# Antibody variants against an AA1-like domain protein

The surface this antibody covers is mostly a stretch of beta strands, bordered by loops and a short helical segment bearing two glutamates. It mixes nonpolar side chains with several arginines. The target is an AA1-like domain-containing protein from the fungal family Nectriaceae, and the binder is an Fv, a pair of heavy-chain and light-chain variable domains.

Target sequence: MHAALLLLSALPSALALHSYSVPMNLRVAEADNDDPCVLPDDYHIVGYSSEAKSDGQTLSAFNFTFKDDTTNITTPCEFNSSSVSVPGNGTPRYLCDNNDIEFLWQDEERRLTMIQKVCPDTNGASAYEVAGGVRLWIKCPESGGACATNTTDYRALFVSLNPVMNPSRV

Starting design: VH: QVQLQESGAGLVKPSETLSLTCGVAGGSIDNNYWSWIRQPPGKGLEWIGEILNGESTNYNPSLKSRVTISVDTSKSQFSLKLSSVTAADTAVYYCARHPDDGFSPPFFDYWGQGTLVTVSS VL: DIQMTQSPSILSASVGDRVTITCRASQSVYGYLAWYQQKPGKAPTLVIYDSDFLQSGVPSRFSGTESGTEFTLTISSLQPDDFATYYCQQNMNLPLTFGQGTKLEIK

All structures and binding effects here are computed rather than measured, so they may be mistaken. Residues are numbered sequentially along each chain. The starting design, which touches the target mainly through its light chain, serves as the first running best.

1. Light-chain M92, in CDR-L3, rests against target L104, and its backbone hydrogen-bonds to target Q106 and R111. Would M92R help or hurt the interaction? It is predicted to hurt badly, and the starting design stays. The variant has no reliable placement on the target, possibly because it brings a positive charge close to target R111 and the nonpolar L104.

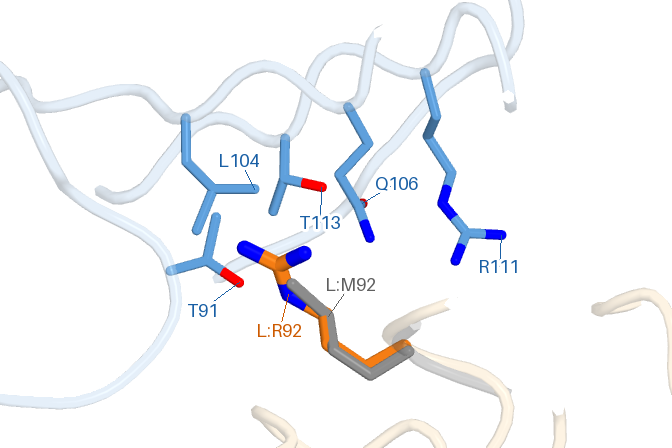
Light-chain M92R is overlaid on the earlier pose near target L104, Q106 and R111, with the old side chain gray, the new one orange and target residues blue. Each close-up shows one of several predicted models, with close polar atoms joined by dashes; only those that persist from model to model count as bonds in the text.

2. Light-chain F53 lies against target S19 and Y20, light-chain L94 touches target E109 and bonds to it through the backbone, and light-chain L96 has no steady contact. Are F53L, L94T and L96W together likely to make the binder stickier? Yes, it is predicted to be stickier, and all three enter the running best. Light-chain L53 touches only target S19, while light-chain T94 adds hydrogen bonds to target E108 and E109. Light-chain W96 reaches target E109 and R135, and light-chain Y32 gains contact with target R111. The large tryptophan may fill an empty space, but this variant cannot assign credit to any one substitution.

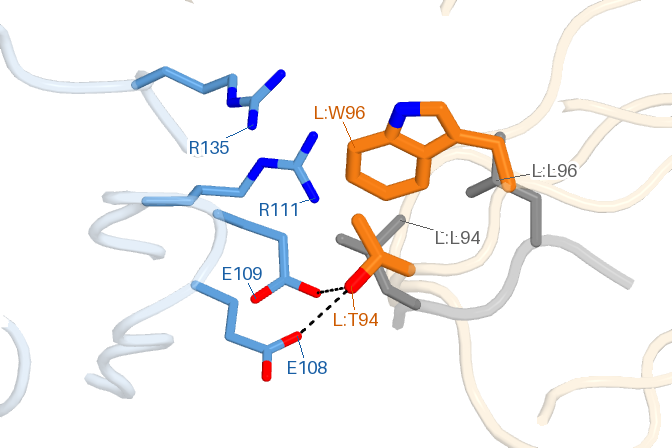
Light-chain L94T and L96W are shown with target E108, E109, R111 and R135.

3. Light-chain Y30 hydrogen-bonds to target R93 and nestles against it, L104, T113, I115 and A131. Light-chain Y32 touches target R111 and bonds to the backbone of target G133, while light-chain T94 bonds to the two glutamates. What happens to affinity when Y30R, Y32F and T94L are introduced? Predicted affinity falls sharply, and none is kept. No dependable bound structure emerges. Each substitution removes a hydrogen-bonding hydroxyl, and the new arginine may repel target R93, but these effects cannot be separated.

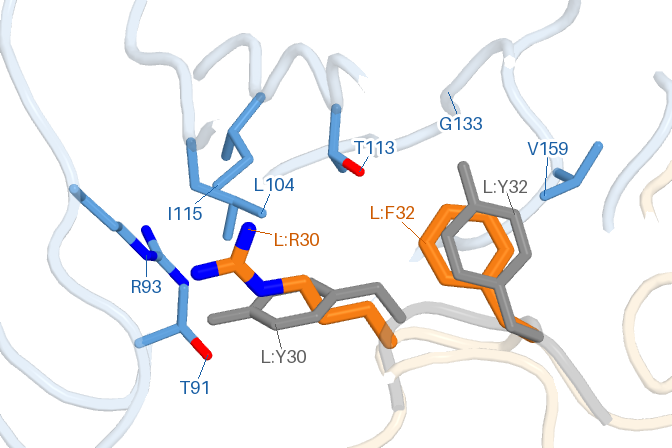
Light-chain Y30R and Y32F are overlaid on the earlier pose near target R93, L104, I115 and G133.

4. In the running best, light-chain M92 touches target L104 and Q106 and keeps its backbone bonds to target Q106 and R111. Would M92P help or hurt? It hurts greatly in the prediction, so methionine stays. How this variant would sit is uncertain. Proline restricts the backbone and lacks an amide hydrogen, so it probably disturbs a loop that binds through its main chain.

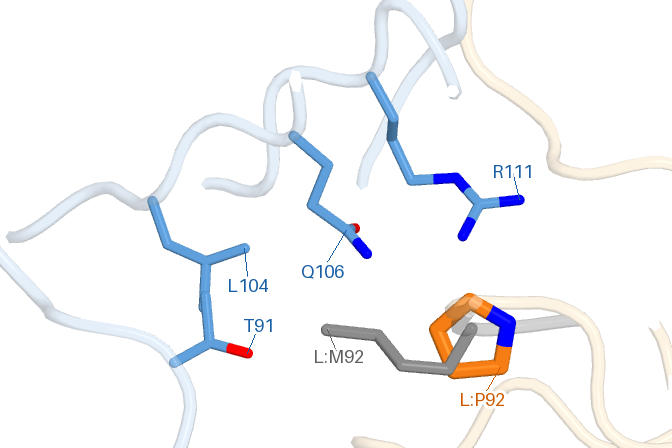
Light-chain M92P is laid onto the earlier pose beside target T91, L104, Q106 and R111.

5. Light-chain D52, in CDR-L2, hydrogen-bonds to the side chain and backbone of target S21. Is D52M likely to make the binder stickier? Yes, tighter binding is expected, and this variant becomes the running best. The methionine lies against target S19 and Y20, while light-chain E66 gains a backbone bond to target S21 and contact with target S160. The trade may pay because it adds packing while the serine still has a partner.

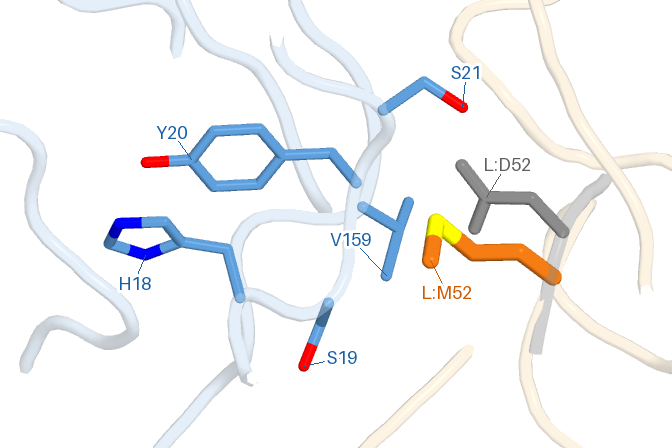
Light-chain D52M is shown with target S19, Y20 and S21.

6. Light-chain M92 still touches target L104 and bonds through its backbone to target Q106 and R111. What happens to affinity when M92R is introduced into this new running best? Computed affinity drops steeply, and the substitution is set aside. With no trustworthy bound arrangement, the gain in CDR-L2 seems unable to offset an arginine here.

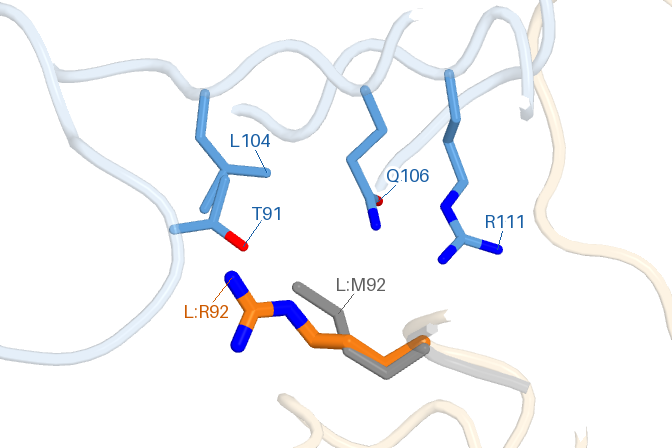
Light-chain M92R is superimposed on the earlier pose near target L104, Q106 and R111.

7. Light-chain L53 touches target S19. Would L53F, which restores the starting residue, help or hurt? It is predicted to hurt, so leucine remains. Phenylalanine also touches target S19, but light-chain E66 loses its backbone bond to target S21. The bulkier ring may nudge this target loop out of position.

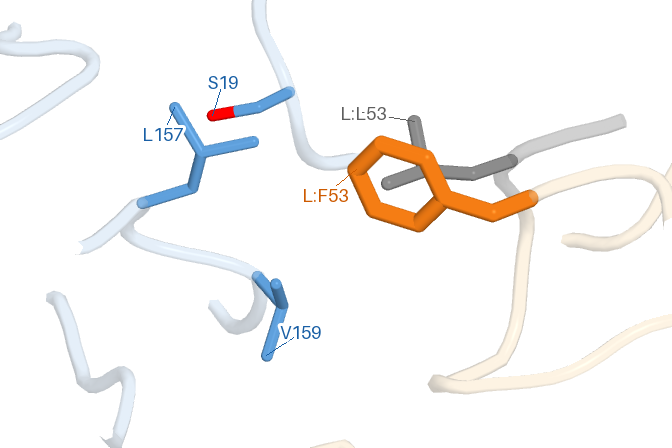
Light-chain L53F is shown with target S19, L157 and V159.

8. Light-chain Y30, in CDR-L1, hydrogen-bonds to target R93 and presses against it, L104 and I115. Is Y30S likely to make the binder stickier? No, it is predicted to be far less sticky, and tyrosine is retained. The variant cannot be placed with confidence. Serine has a hydroxyl too, but is probably too short to reach the arginine or cover the nonpolar patch.

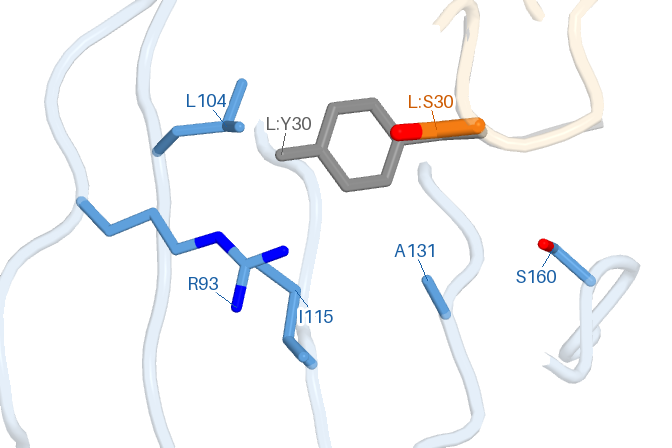
Light-chain Y30S is overlaid on the earlier pose beside target R93, L104 and I115.

9. Heavy-chain N58 hydrogen-bonds to target E108. Light-chain Y32 touches target R111 and V159 and bonds to target T113 and the G133 backbone, while light-chain M52 lies on target S19 and Y20. What happens to affinity with heavy-chain N58Y plus light-chain Y32F and M52D? Modelled affinity falls a long way, leaving the running best unchanged. No convincing complex is found. Undoing the favorable methionine and removing the light-chain tyrosine's hydroxyl may both contribute, though each substitution's share is unknown.

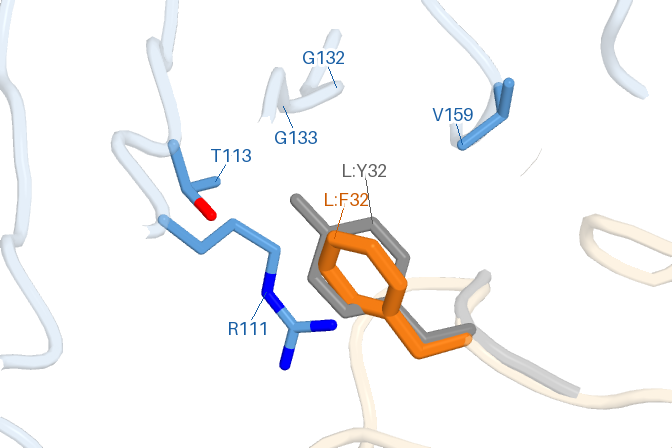
Light-chain Y32F is laid onto the earlier pose near target R111, T113, G133 and V159.

10. Light-chain T94 hydrogen-bonds to target E108 and, through its backbone, to target E109. Would T94I help or hurt? It is predicted to help and is carried forward. Isoleucine keeps the backbone bond and leans on both glutamates, while heavy-chain N58 gains a bond to the backbone of target E108. Isoleucine branches as threonine does but offers more nonpolar surface, which may suit the carbon stems of these charged residues.

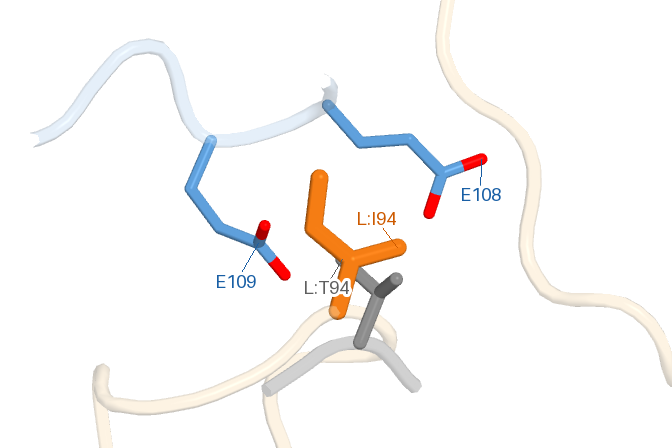
Light-chain T94I is shown with target E108 and E109.

11. Light-chain L53 still rests on target S19. Is L53F likely to make the updated running best stickier? No, it is expected to be much less sticky, and leucine stays. The ring keeps that contact, but the backbone bond from light-chain E66 to target S21 disappears again. The repeated loss supports the idea that the ring disturbs the fit nearby, although the contacts do not explain the larger penalty.

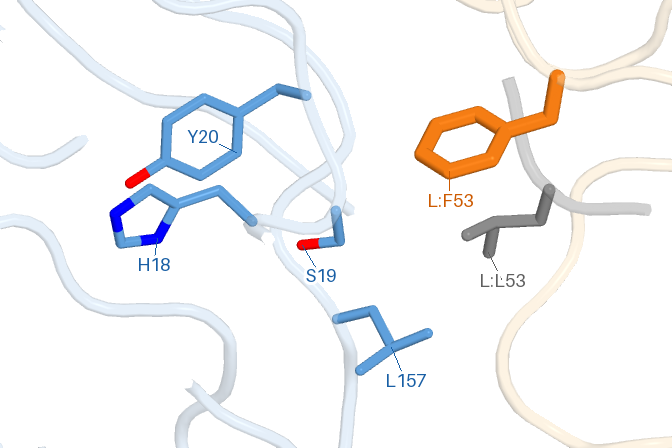
Light-chain L53F is shown with target H18, S19, Y20 and L157.

12. Light-chain G31 grazes target V159 and S160, and light-chain D50 touches target V159. Light-chain Y32 contacts target R111, G132 and V159 and bonds to target T113 and the G133 backbone. What happens to affinity when G31Q, Y32L and D50L are introduced? Predicted affinity falls heavily, and the variant is dropped. Glutamine meets target S160 and light-chain L50 touches target V159, but light-chain L32 only brushes target R111. The binder shifts, bringing heavy-chain L52 and E55 onto target W137. Light-chain Y30 loses its bond to target R93 and its contact with target L104, and light-chain M52 leaves target S19. Losing the tyrosine or crowding the glycine site could each unseat the light chain.

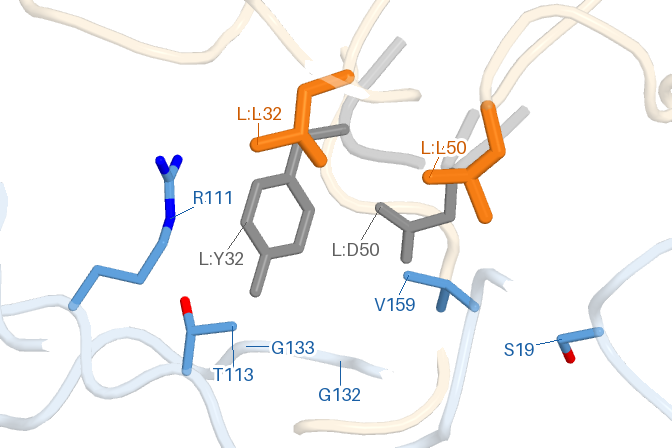
Light-chain Y32L and D50L are shown with target R111, T113, G133 and V159.

13. Heavy-chain Y33, in CDR-H1, lies against target R135. Would Y33W help or hurt? Neither, really: predicted binding is about the same, and the running best keeps tyrosine. Tryptophan meets the same arginine, while light-chain M92 loses its packing against target Q106. Either aromatic face seems adequate here.

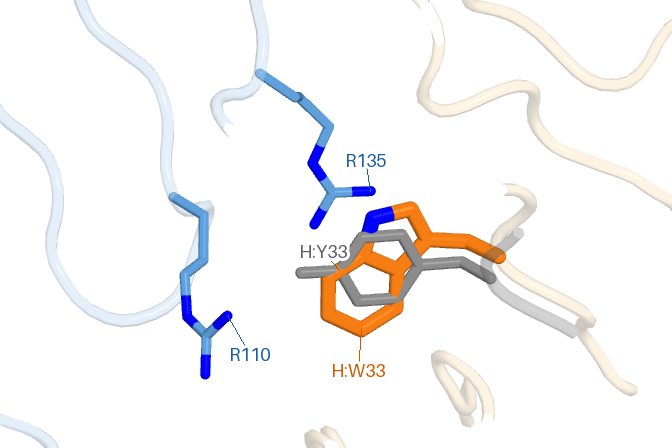
Heavy-chain Y33W is shown with target R110 and R135.

14. In the running best, light-chain M92 rests on target Q106, with backbone bonds to target Q106 and R111. Is M92R likely to make this binder stickier? No, it is predicted to be far less sticky, and methionine remains. The bound position is again unresolved. The same result in different backgrounds suggests a local mismatch of charge or shape.

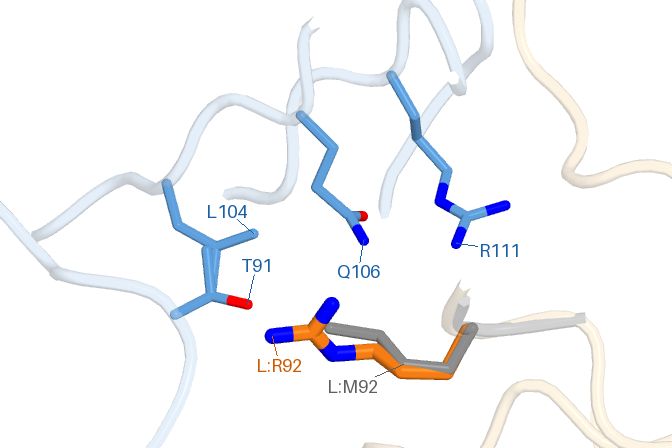
Light-chain M92R is overlaid on the earlier pose among target T91, L104, Q106 and R111.

15. Light-chain G31 makes only glancing contact with target V159 and S160. What happens to affinity when G31L is introduced alone? Computed affinity falls sharply, so glycine is kept. Leucine reaches target S160, but the binder moves. Light-chain Y32 loses contact with target G132 and V159, and light-chain E66 loses its backbone bond to target S21. As in the variant with glutamine here, a side chain may take up room needed for a close approach.

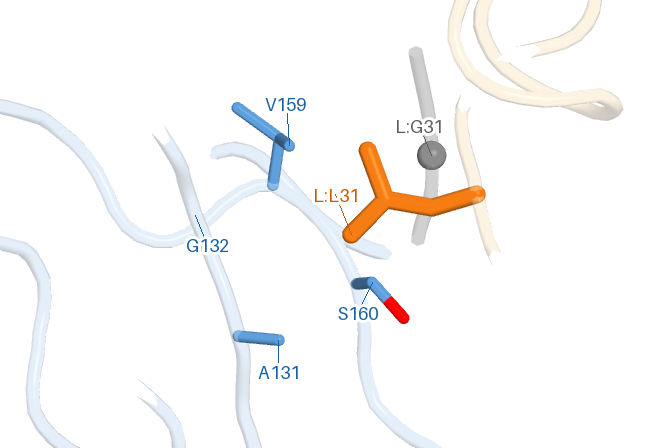
Light-chain G31L is shown with target A131, G132, V159 and S160.

The best design overall is variant 10, which carries light-chain D52M, F53L, L94I and L96W relative to the start. It is predicted to bind far better than the starting design, and its interface is modelled with confidence.

Final design: VH: QVQLQESGAGLVKPSETLSLTCGVAGGSIDNNYWSWIRQPPGKGLEWIGEILNGESTNYNPSLKSRVTISVDTSKSQFSLKLSSVTAADTAVYYCARHPDDGFSPPFFDYWGQGTLVTVSS VL: DIQMTQSPSILSASVGDRVTITCRASQSVYGYLAWYQQKPGKAPTLVIYDSMLLQSGVPSRFSGTESGTEFTLTISSLQPDDFATYYCQQNMNIPWTFGQGTKLEIK

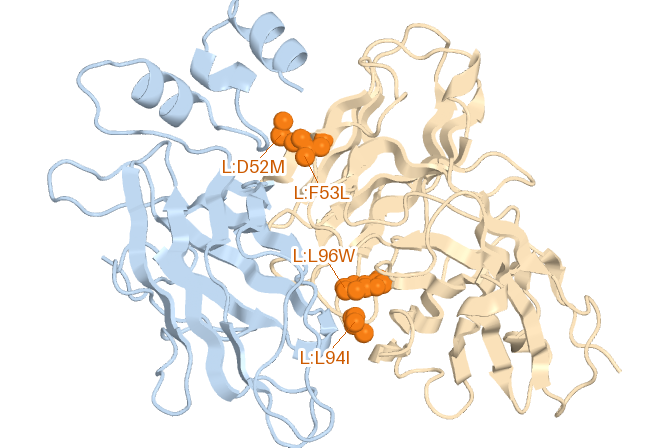
The final complex has the target in pale blue and the binder in pale orange, with side chains that differ from the start as orange spheres.

The predictions favor an interface carried mainly by the light chain. Against the target's strands, they favor light-chain Y30, which combines a broad ring with a hydrogen bond, and the tiny G31 beside it. Light-chain Y32 also appears worth keeping, although it is never changed alone. In CDR-L3, they favor light-chain M92 with its backbone bonds intact and a branched, nonpolar I94 against the target's glutamates. Light-chain W96 adds contact with target R135, though its benefit is not isolated. At the target's S19 to S21 loop, the preferred pair is light-chain M52 and L53.

On the heavy-chain side, tyrosine or tryptophan serves at position 33, and heavy-chain E50 and E55 form modelled salt bridges with target R135 and K139, respectively, which no variant tests. The choices the predictions disfavor most clearly are all in the light chain: arginine or proline at 92, serine at 30, a bulky side chain at 31 and phenylalanine at 53.